Client: Which surface of the target does this nanobody cover?

Consultant: The target is IscA, an iron-binding protein of Fe-S cluster assembly from Bacillales. The binder covers one side of a helix, the neighbouring strands and a glycine-rich loop. Nothing here comes from an assay: every structure and effect on binding is a model's prediction.

Client: Here is the target: MIITNEAELLLKEFLDAHGLEGIRLTVEAGDHGPQFSITFDEPQEFDVIQKIRGIRVAVDAQLTDTDLLVLDAEEGPGGRGIVLRS

And the starting binder: QVQLQESGGGLVQAGGSLRLSCAASGYTVSEAYHAWYRQAPGKEREFVAAIGRDGITRYADSVKGRFTISRDNAKNTVYLQMNSLKPEDTAVYYCAAWVPRGGRLWYYWGQGTQVTVSS

This is the structural model for those sequences.
């Protein structure tokens, strides 16, 4: 997994403000098949923990094939967002 | 269209109390992360309080024991109860949200509400 410069800056601002160390990546069932979910939830017991650019990334043990994913920043209606791209 | 609307600001004497409200539309507050920030004239914006989806709260050291962040899911509203107010609490208070949606985390701000604490 890669975190872009833009995503790192935005995430660190938010994590520092909230006293959080990282993000949690999961897969949720959707109407059109599995989809990624990005949250600031605390790690769960069997998560695979990485530290990427100083950010703790907890990956749900059921998730595989995350090596090619890119965490990026993009513009949204009220400001900027964090998105996961493949 | 996500919107955050702050209200409840005003003028209060030191030692007084105010409750700020952040009415959210376009998403469900229980699904998102919320924070209050404040900015005094000529100063940088500073963190005040935050509440996660799990209901866990955090506070800046300068407001611990005096301020309480909460939410009411039925009213889709986030609150900041401010007690024992001091002149140094004078600022514009902003509500902010990080909203998980469709594999993204979207960041939104309200317009702010003025709080003025007189001696």
């Amino acid at each position: 997994m890669i975190i872009t410069n833009e995503a790192e800056l935005l995430l660190k601002e938010f994590l520092d403000a909230h006293g959080l160390e990282g993000i949690r990546l999961t897969v949720e069932a959707g109407d059109h098949g599995p989809q990624f979910s990005i949250t600031f939830d605390e790690p769960q017991e069997f998560d695979v923990i990485q530290k990427i650019r100083g950010i703790r990334v907890a990956v749900d043990a059921q998730l595989t094939d995350t090596d090619l994913l890119v965490l990026d920043a993009e513009e949204g209606p009220g400001g900027r967002g964090i998105v996961l791209r493949s | 269209q996500v919107q955050l609307q702050e209200s409840g600001g005003g003028l209060v004497q030191a030692g007084g109390s105010l409750r700020l409200s952040c009415a959210a539309s376009g998403y469900t507050v229980s699904e998102a992360y919320h924070a209050w920030y404040r900015q005094a004239p000529g100063k940088e914006r500073e963190f005040v309080a935050a509440i996660g989806r799990d209901g866990i709260t955090r506070y800046a050291d300068s407001v611990k024991g005096r301020f309480t962040i909460s939410r009411d899911n039925a009213k889709n509203t986030v609150y900041l109860q401010m007690n024992s107010l001091k002149p140094e609490d004078t600022a514009v208070y902003y509500c902010a949200a990080w909203v998980p949606r469709g594999g993204r985390l979207w960041y939104y701000w309200g317009q702010g509400t003025q709080v003025t604490v007189s001696s």

Both are numbered sequentially, without an antibody scheme. The first trial is Y33M with R58S. Binder Tyr33, in CDR1, rests against target Phe14 and Phe40, and Arg58, in CDR2, against target His18 and Gly19. Would these swaps change binding?

Consultant: Yes, it is predicted to be far weaker, with no reliable pose to inspect. Losing an aromatic ring beside two phenylalanines may be the cause. The start remains the reference, meaning the best design so far, on which each trial builds.

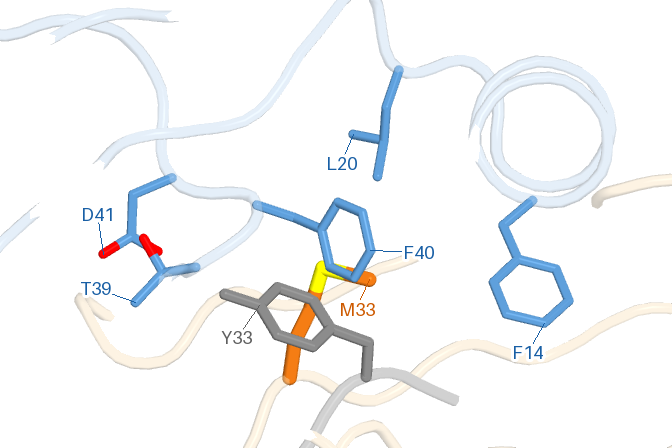
Y33M is shown near target Phe14 and Phe40, with the old side chain gray, the new one orange and target residues blue. Throughout, dashed lines are the polar contacts of just the one model drawn; the text follows the consensus of the predictions, so the two can differ.

Client: Next, Y33V joins G103A and R104K in CDR3. Tyr33 meets those same phenylalanines, Gly103 grazes target Phe36, Ile82 and Leu84, and Arg104 salt-bridges target Glu74 and touches Val83. Any binding penalty?

Consultant: Yes, a predicted penalty. The binder's placement is uncertain, though valine plausibly cannot fill the ring's space.

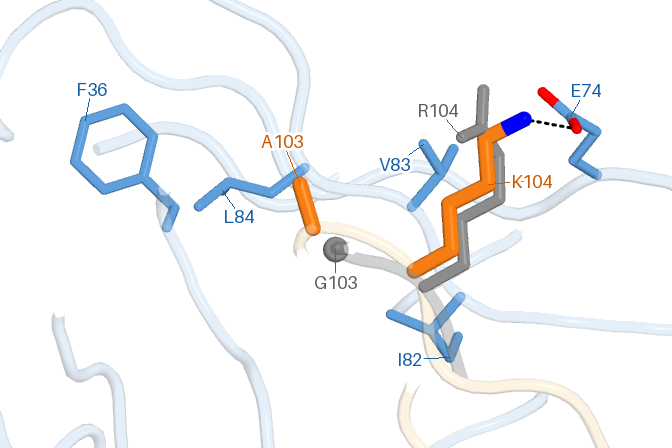
G103A and R104K are shown near target Phe36, Glu74 and Val83.

Client: Classify the effect of R58D with Y108S. Arg58 lies against target His18 and Gly19, and CDR3's Tyr108 against target Gly78.

Consultant: Predicted binding is essentially unchanged, so the reference stays. Asp58 only brushes target His18, while Ser108 and Tyr33 gain hydrogen bonds to the target backbone at Gly78 and Asp41, respectively. Gains and losses may cancel.

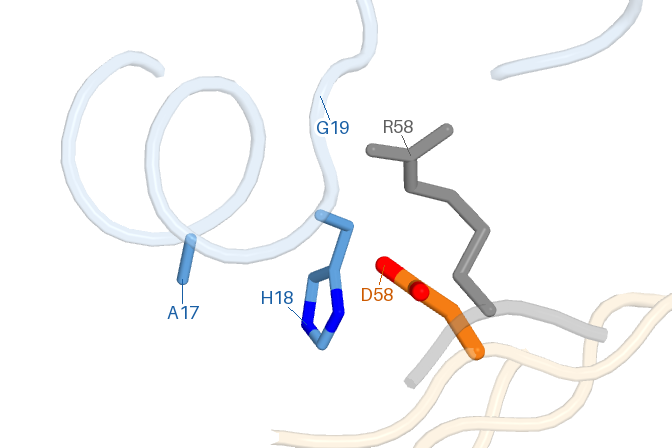
R58D is shown beside target Ala17, His18 and Gly19.

Client: How do I56S, G102S, L105W and Y107L affect the bound state? Ile56 in CDR2 and Gly102 in CDR3 have no lasting contacts. Leu105 touches target Phe40 and pairs backbones with target Ile82, as Tyr107 does with target Arg80.

Consultant: The modelled bound state is stabilised, and this becomes the reference. Both backbone pairings survive. Trp105 adds packing and a hydrogen bond to the backbone at target Ile38, Ser102 grazes target Gln35, and Ser56 stays clear. The Ile38 contacts may help offset Arg104's lost salt bridge, but no swap is isolated.

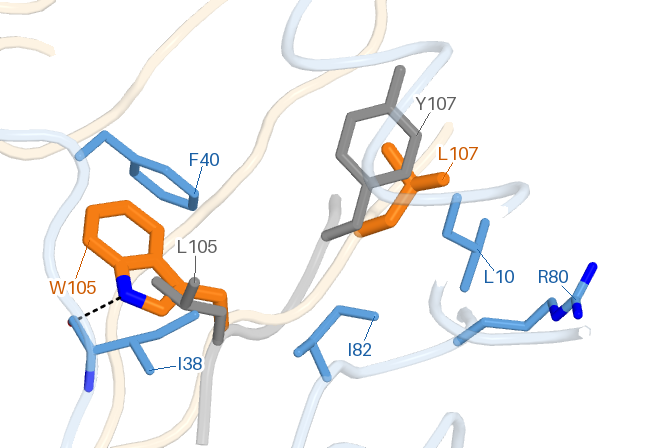
L105W and Y107L are shown with target Ile38, Phe40, Arg80 and Ile82.

Client: Now R58H, W105I, L107F and Y108L. Trp105 and Leu107 hold those contacts, and Tyr108 meets target Gly78. Arg58 touches target His18 and Gly19 and bonds to the backbone of Asp16 and Ala17. Does binding go down?

Consultant: Yes, predicted binding drops sharply. No dependable pose emerges, so contacts cannot tell us why.

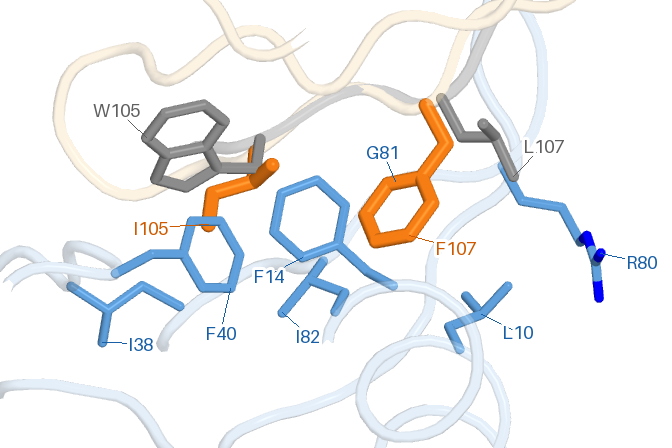
L107F and W105I are shown among target Phe14, Ile38, Phe40 and Arg80.

Client: Where does a variant with Y33W, A50G and R104Q stand? Tyr33 nestles among target Phe14, His18, Leu20 and Phe40, CDR2's Ala50 meets target His18, and Arg104 meets target Val83.

Consultant: Behind the reference in predicted binding. Trp33 misses target Phe40, Gly50 only skims the helix, and Gln104 keeps target Val83. The larger ring may fit less well, or alanine's methyl may be missed.

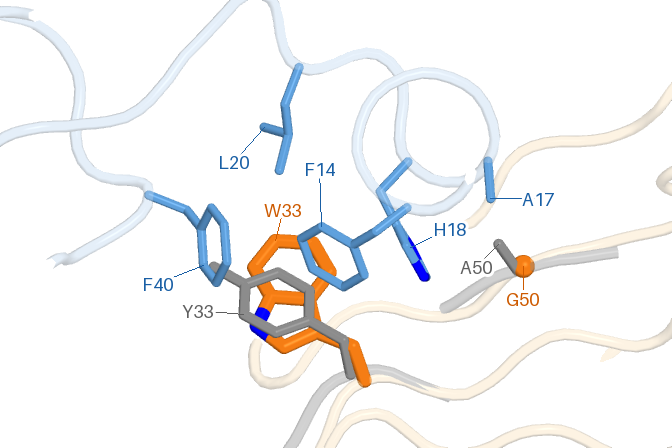
Y33W and A50G are shown with target Phe14, His18 and Phe40.

Client: Would A32K, H34N, S102G and W105L make it bind differently? In CDR1, Ala32 has no stable contact and His34 grazes target His18. Ser102 brushes target Gln35, and Trp105 engages target Ile38, Phe40 and Ile82.

Consultant: Yes, far more weakly in the prediction. Lys32 and Asn34 make no lasting contact, and Gly102 still brushes Gln35. Leu105 keeps the packing without the Ile38 hydrogen bond, while binder Arg53 and Arg104 gain salt bridges. These contacts don't explain so large a loss.

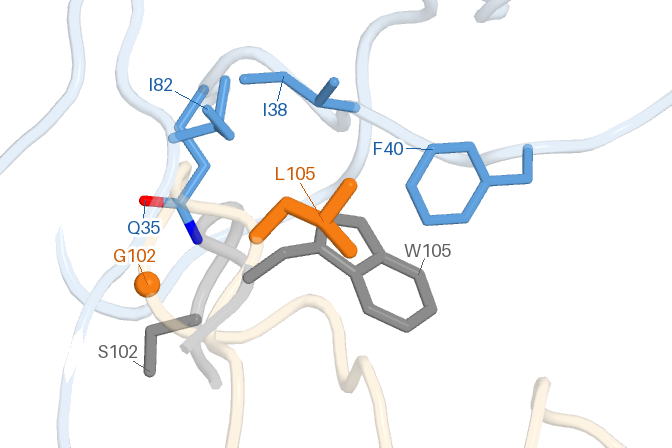
W105L and S102G are shown with target Gln35, Ile38 and Phe40.

Client: Any penalty from A50H, W98L, G103Y and W105I? Ala50 touches target His18, and CDR3's Trp98 target Leu10, Phe14 and Ile82. Gly103 skims target Glu28, Gln35 and Ser37, and Trp105 sits as before.

Consultant: Yes, a large computed penalty. The binder shifts: His50 bonds to target His18, Leu98 meets target Phe14, His18 and Phe40, and Tyr103 pairs backbones with target Leu84. Ile105 lacks the Ile38 hydrogen bond, and Tyr33 leaves Phe14 and His18. Disrupted aromatic packing probably outweighs the new bonds.

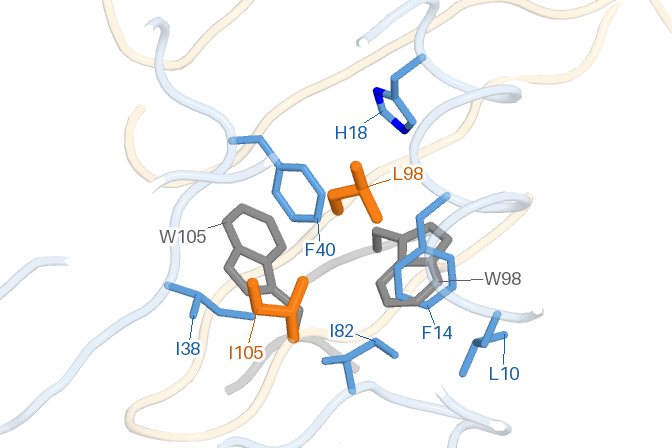
W105I and W98L are shown among target Phe14, His18, Ile38 and Phe40.

Client: How would you classify S102T with W105M? Ser102 grazes target Gln35, and Trp105 lies over target Ile38 and Phe40.

Consultant: Predicted binding is decreased. Thr102 presses against Gln35, and Met105 adds target Thr39 but loses the Ile38 hydrogen bond. Tyr33 also leaves target His18, and Tyr108 target Gly78, so the cost may be spread across the interface.

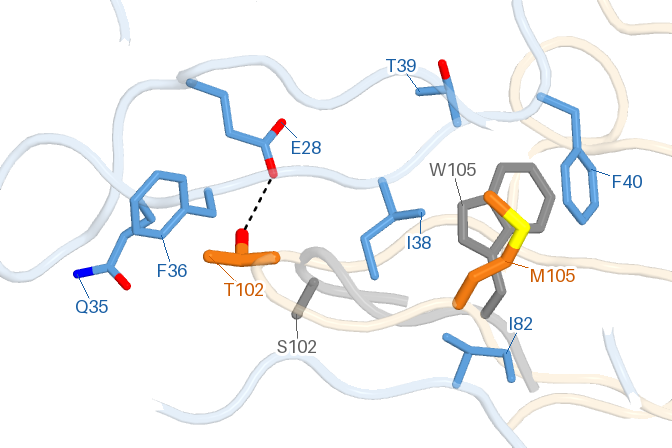
W105M and S102T are shown with target Gln35, Ile38, Thr39 and Phe40.

Client: What do R58N and R101E do to the bound state? Arg58 contacts the target from Asp16 to Gly19, while CDR3's Arg101 has no regular partner.

Consultant: They are predicted to stabilise it, making this the reference. Asn58 keeps the bonds to the target backbone at Asp16 and Ala17 but sheds the packing, and Glu101 stays unpartnered. The gain has no evident source in the contacts.

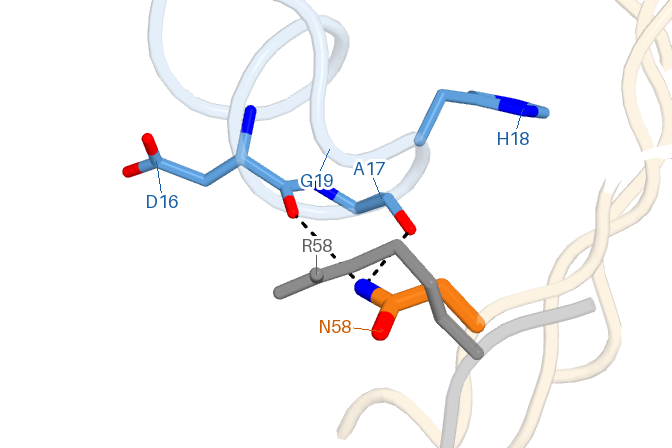
R58N is shown beside target Asp16, Ala17, His18 and Gly19.

Client: Does binding fall after Y33F, W98Y and W105I? Tyr33 touches target Phe14, His18 and Phe40; Trp98, target Leu10, Phe14 and Ile82; and Trp105, target Ile38, Phe40 and Ile82.

Consultant: Yes, it is expected to fall steeply. Phe33 preserves its packing, but Tyr98 retains only Phe14, and Ile105 loses the Ile38 hydrogen bond. Poorer hydrophobic coverage from the smaller ring at 98 may contribute.

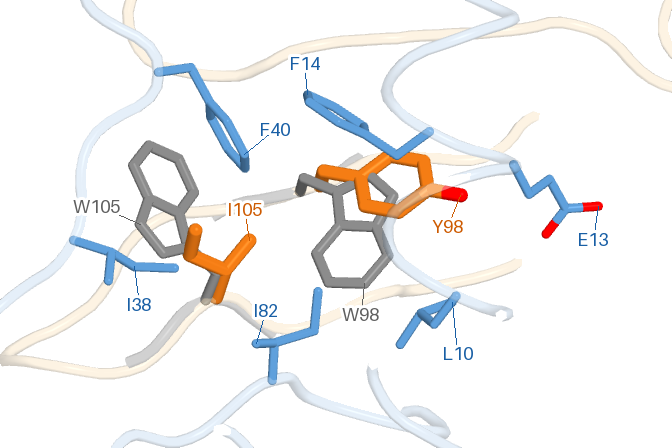
W105I and W98Y are shown with target Leu10, Phe14, Ile38 and Ile82.

Client: Where do G52S, N58R and W105L leave the design? Gly52 in CDR2 grazes target His18, Asn58 bonds to target Asp16 and Ala17, and Trp105 sits as before.

Consultant: Ahead in predicted binding, so it becomes the reference. The pose shifts. Ser52 has no lasting contact, Arg58 bonds to the target backbone at His18 and Gly19, and Leu105 keeps everything except the Ile38 hydrogen bond. Binder Tyr33 and framework Tyr37 now hydrogen-bond to His18. That network may outweigh the losses, including binder Arg45's salt bridge to target Glu13.

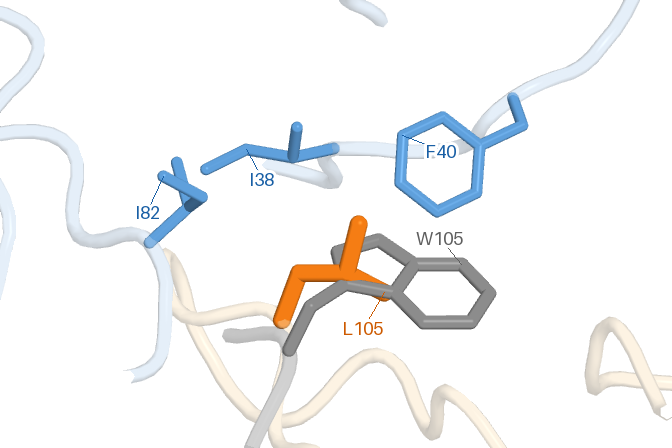
W105L is shown against target Ile38, Phe40 and Ile82.

Client: Would W98K, S102T, R104F and L105S alter binding? Trp98 now contacts target Phe14, His18 and Phe40, and Ser102 skims target Gln35 and Phe36. Arg104 salt-bridges target Glu74, and Leu105 covers target Ile38 and Phe40.

Consultant: Yes, modelled binding is much weaker, with no trustworthy pose. Putting charged or polar groups against a hydrophobic patch is a likely cost.

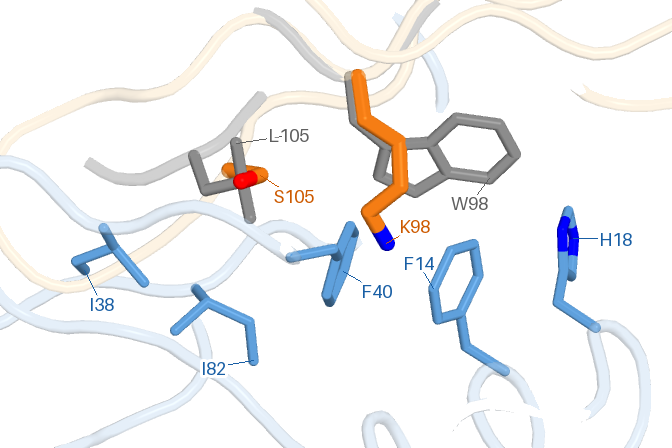
W98K and L105S are laid onto the earlier design's pose, near target Phe14, His18, Ile38 and Phe40.

Client: Any penalty from Y33V, W98M, S102R and R104Y? Tyr33 bonds to target His18 amid Phe14, Leu20 and Phe40, and the others sit as just described.

Consultant: Yes, a heavy predicted one. The pose is unresolved, but removing both rings plausibly dismantles the aromatic cluster.

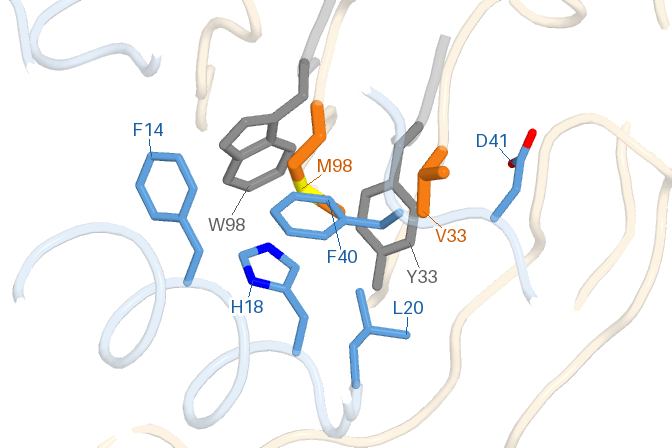
Y33V and W98M are shown near target Phe14, His18, Leu20 and Phe40.

Client: Classify W98Y, S102F and L107Y. Trp98 meets the target's aromatic patch, Ser102 grazes target Gln35 and Phe36, and Leu107 pairs backbones with target Gly78.

Consultant: Computed binding is greatly decreased. Tyr98 bonds to target His18 but loses Phe14, which Tyr107 touches instead of pairing with Gly78. Phe102 reaches target Glu28, Gly30 and Gln35. Tyr33 leaves Phe14 and His18, suggesting that the new contacts cannot replace the central ones.

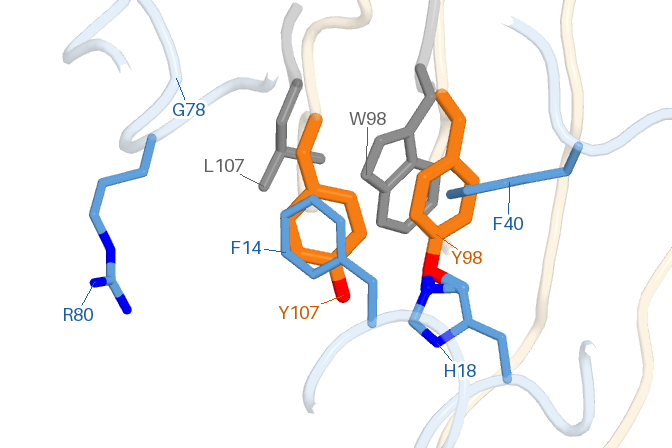
W98Y and L107Y are shown with target Phe14, His18, Phe40 and Gly78.

Client: How does the bound state fare with Y33G and Y108F? Tyr33 contacts target Phe14, His18, Leu20 and Phe40, and Tyr108 rests on target Pro77.

Consultant: It is strongly destabilised in the model. Gly33 holds no stable contact, whereas Phe108 keeps Pro77 and adds target Gly78. The missing ring is the likelier cause, although Leu107 and framework Trp109 also lose bonds to Gly78.

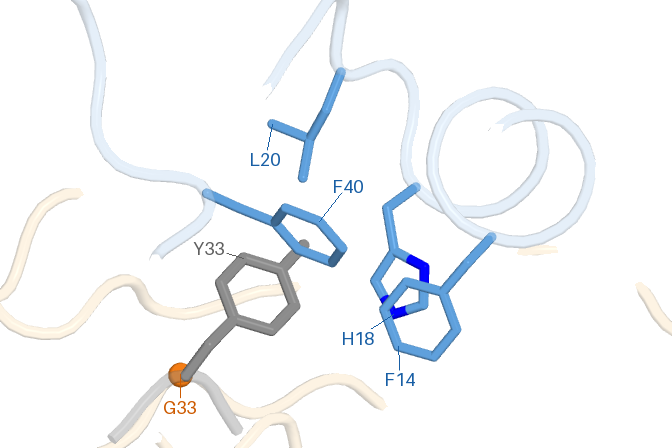
Y33G is shown with target Phe14, His18, Leu20 and Phe40.

Client: Where does a variant with D54S, R58N, E101R and S102G stand? Asp54 in CDR2 and Glu101 lack regular partners, Arg58 engages target His18, Gly19 and Leu20, and Ser102 skims target Gln35 and Phe36.

Consultant: Level in predicted binding, so the reference stays. Ser54 and Arg101 remain free, Gly102 skims the same residues, and Asn58 keeps only the bond to His18's backbone. Binder Trp106 loses some packing. These four positions appear tolerant, unless their effects cancel.

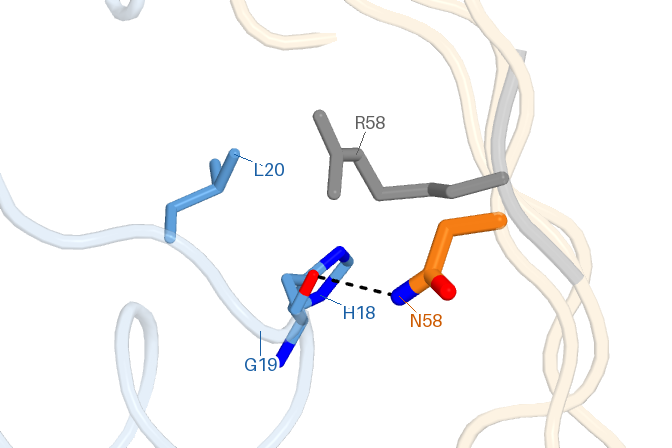
R58N is shown beside target His18, Gly19 and Leu20.

Client: Which design is best overall?

Consultant: The one from the G52S, N58R and W105L trial: QVQLQESGGGLVQAGGSLRLSCAASGYTVSEAYHAWYRQAPGKEREFVAAISRDGSTRYADSVKGRFTISRDNAKNTVYLQMNSLKPEDTAVYYCAAWVPESGRLWLYWGQGTQVTVSS

It differs from the start by G52S, I56S, R101E, G102S and Y107L, and is predicted to bind far better, with a confidently modelled interface.

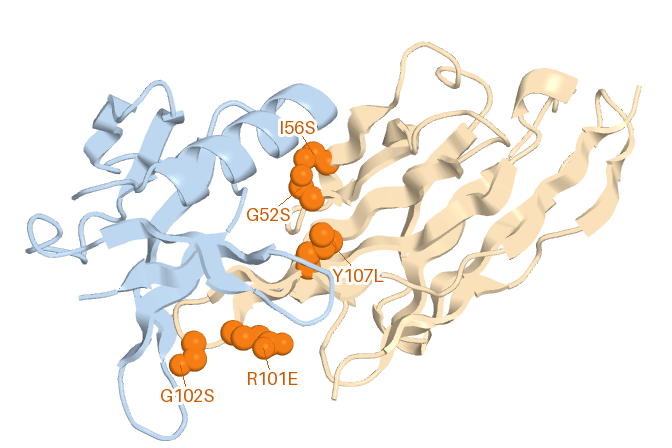
The final complex is shown with the target pale blue, the binder pale orange and side chains that differ from the start as orange spheres.

Client: What does this target want from a binder?

Consultant: The predictions favor binder Tyr33 and Trp98 against target Phe14, His18 and Phe40, with Tyr33 and Tyr37 hydrogen-bonding to His18. They also favor a CDR3 whose backbone pairs with the target's: Gly103 with Phe36 and Leu84, Leu105 with Ile82, and Leu107 with Gly78.

Binder position 105 suits leucine or tryptophan over target Ile38 and Phe40, depending on the other residues. Around the edge, binder Arg53 and Arg104 pair with target Asp41 and Glu74, and position 58 accepts arginine or asparagine, both able to donate hydrogen bonds to the target backbone.

The predictions discourage replacing Tyr33 or Trp98, even with other aromatics, and placing isoleucine, methionine or serine at 105. Every such variant falls behind, though each carries other swaps, so blaming any one remains an inference.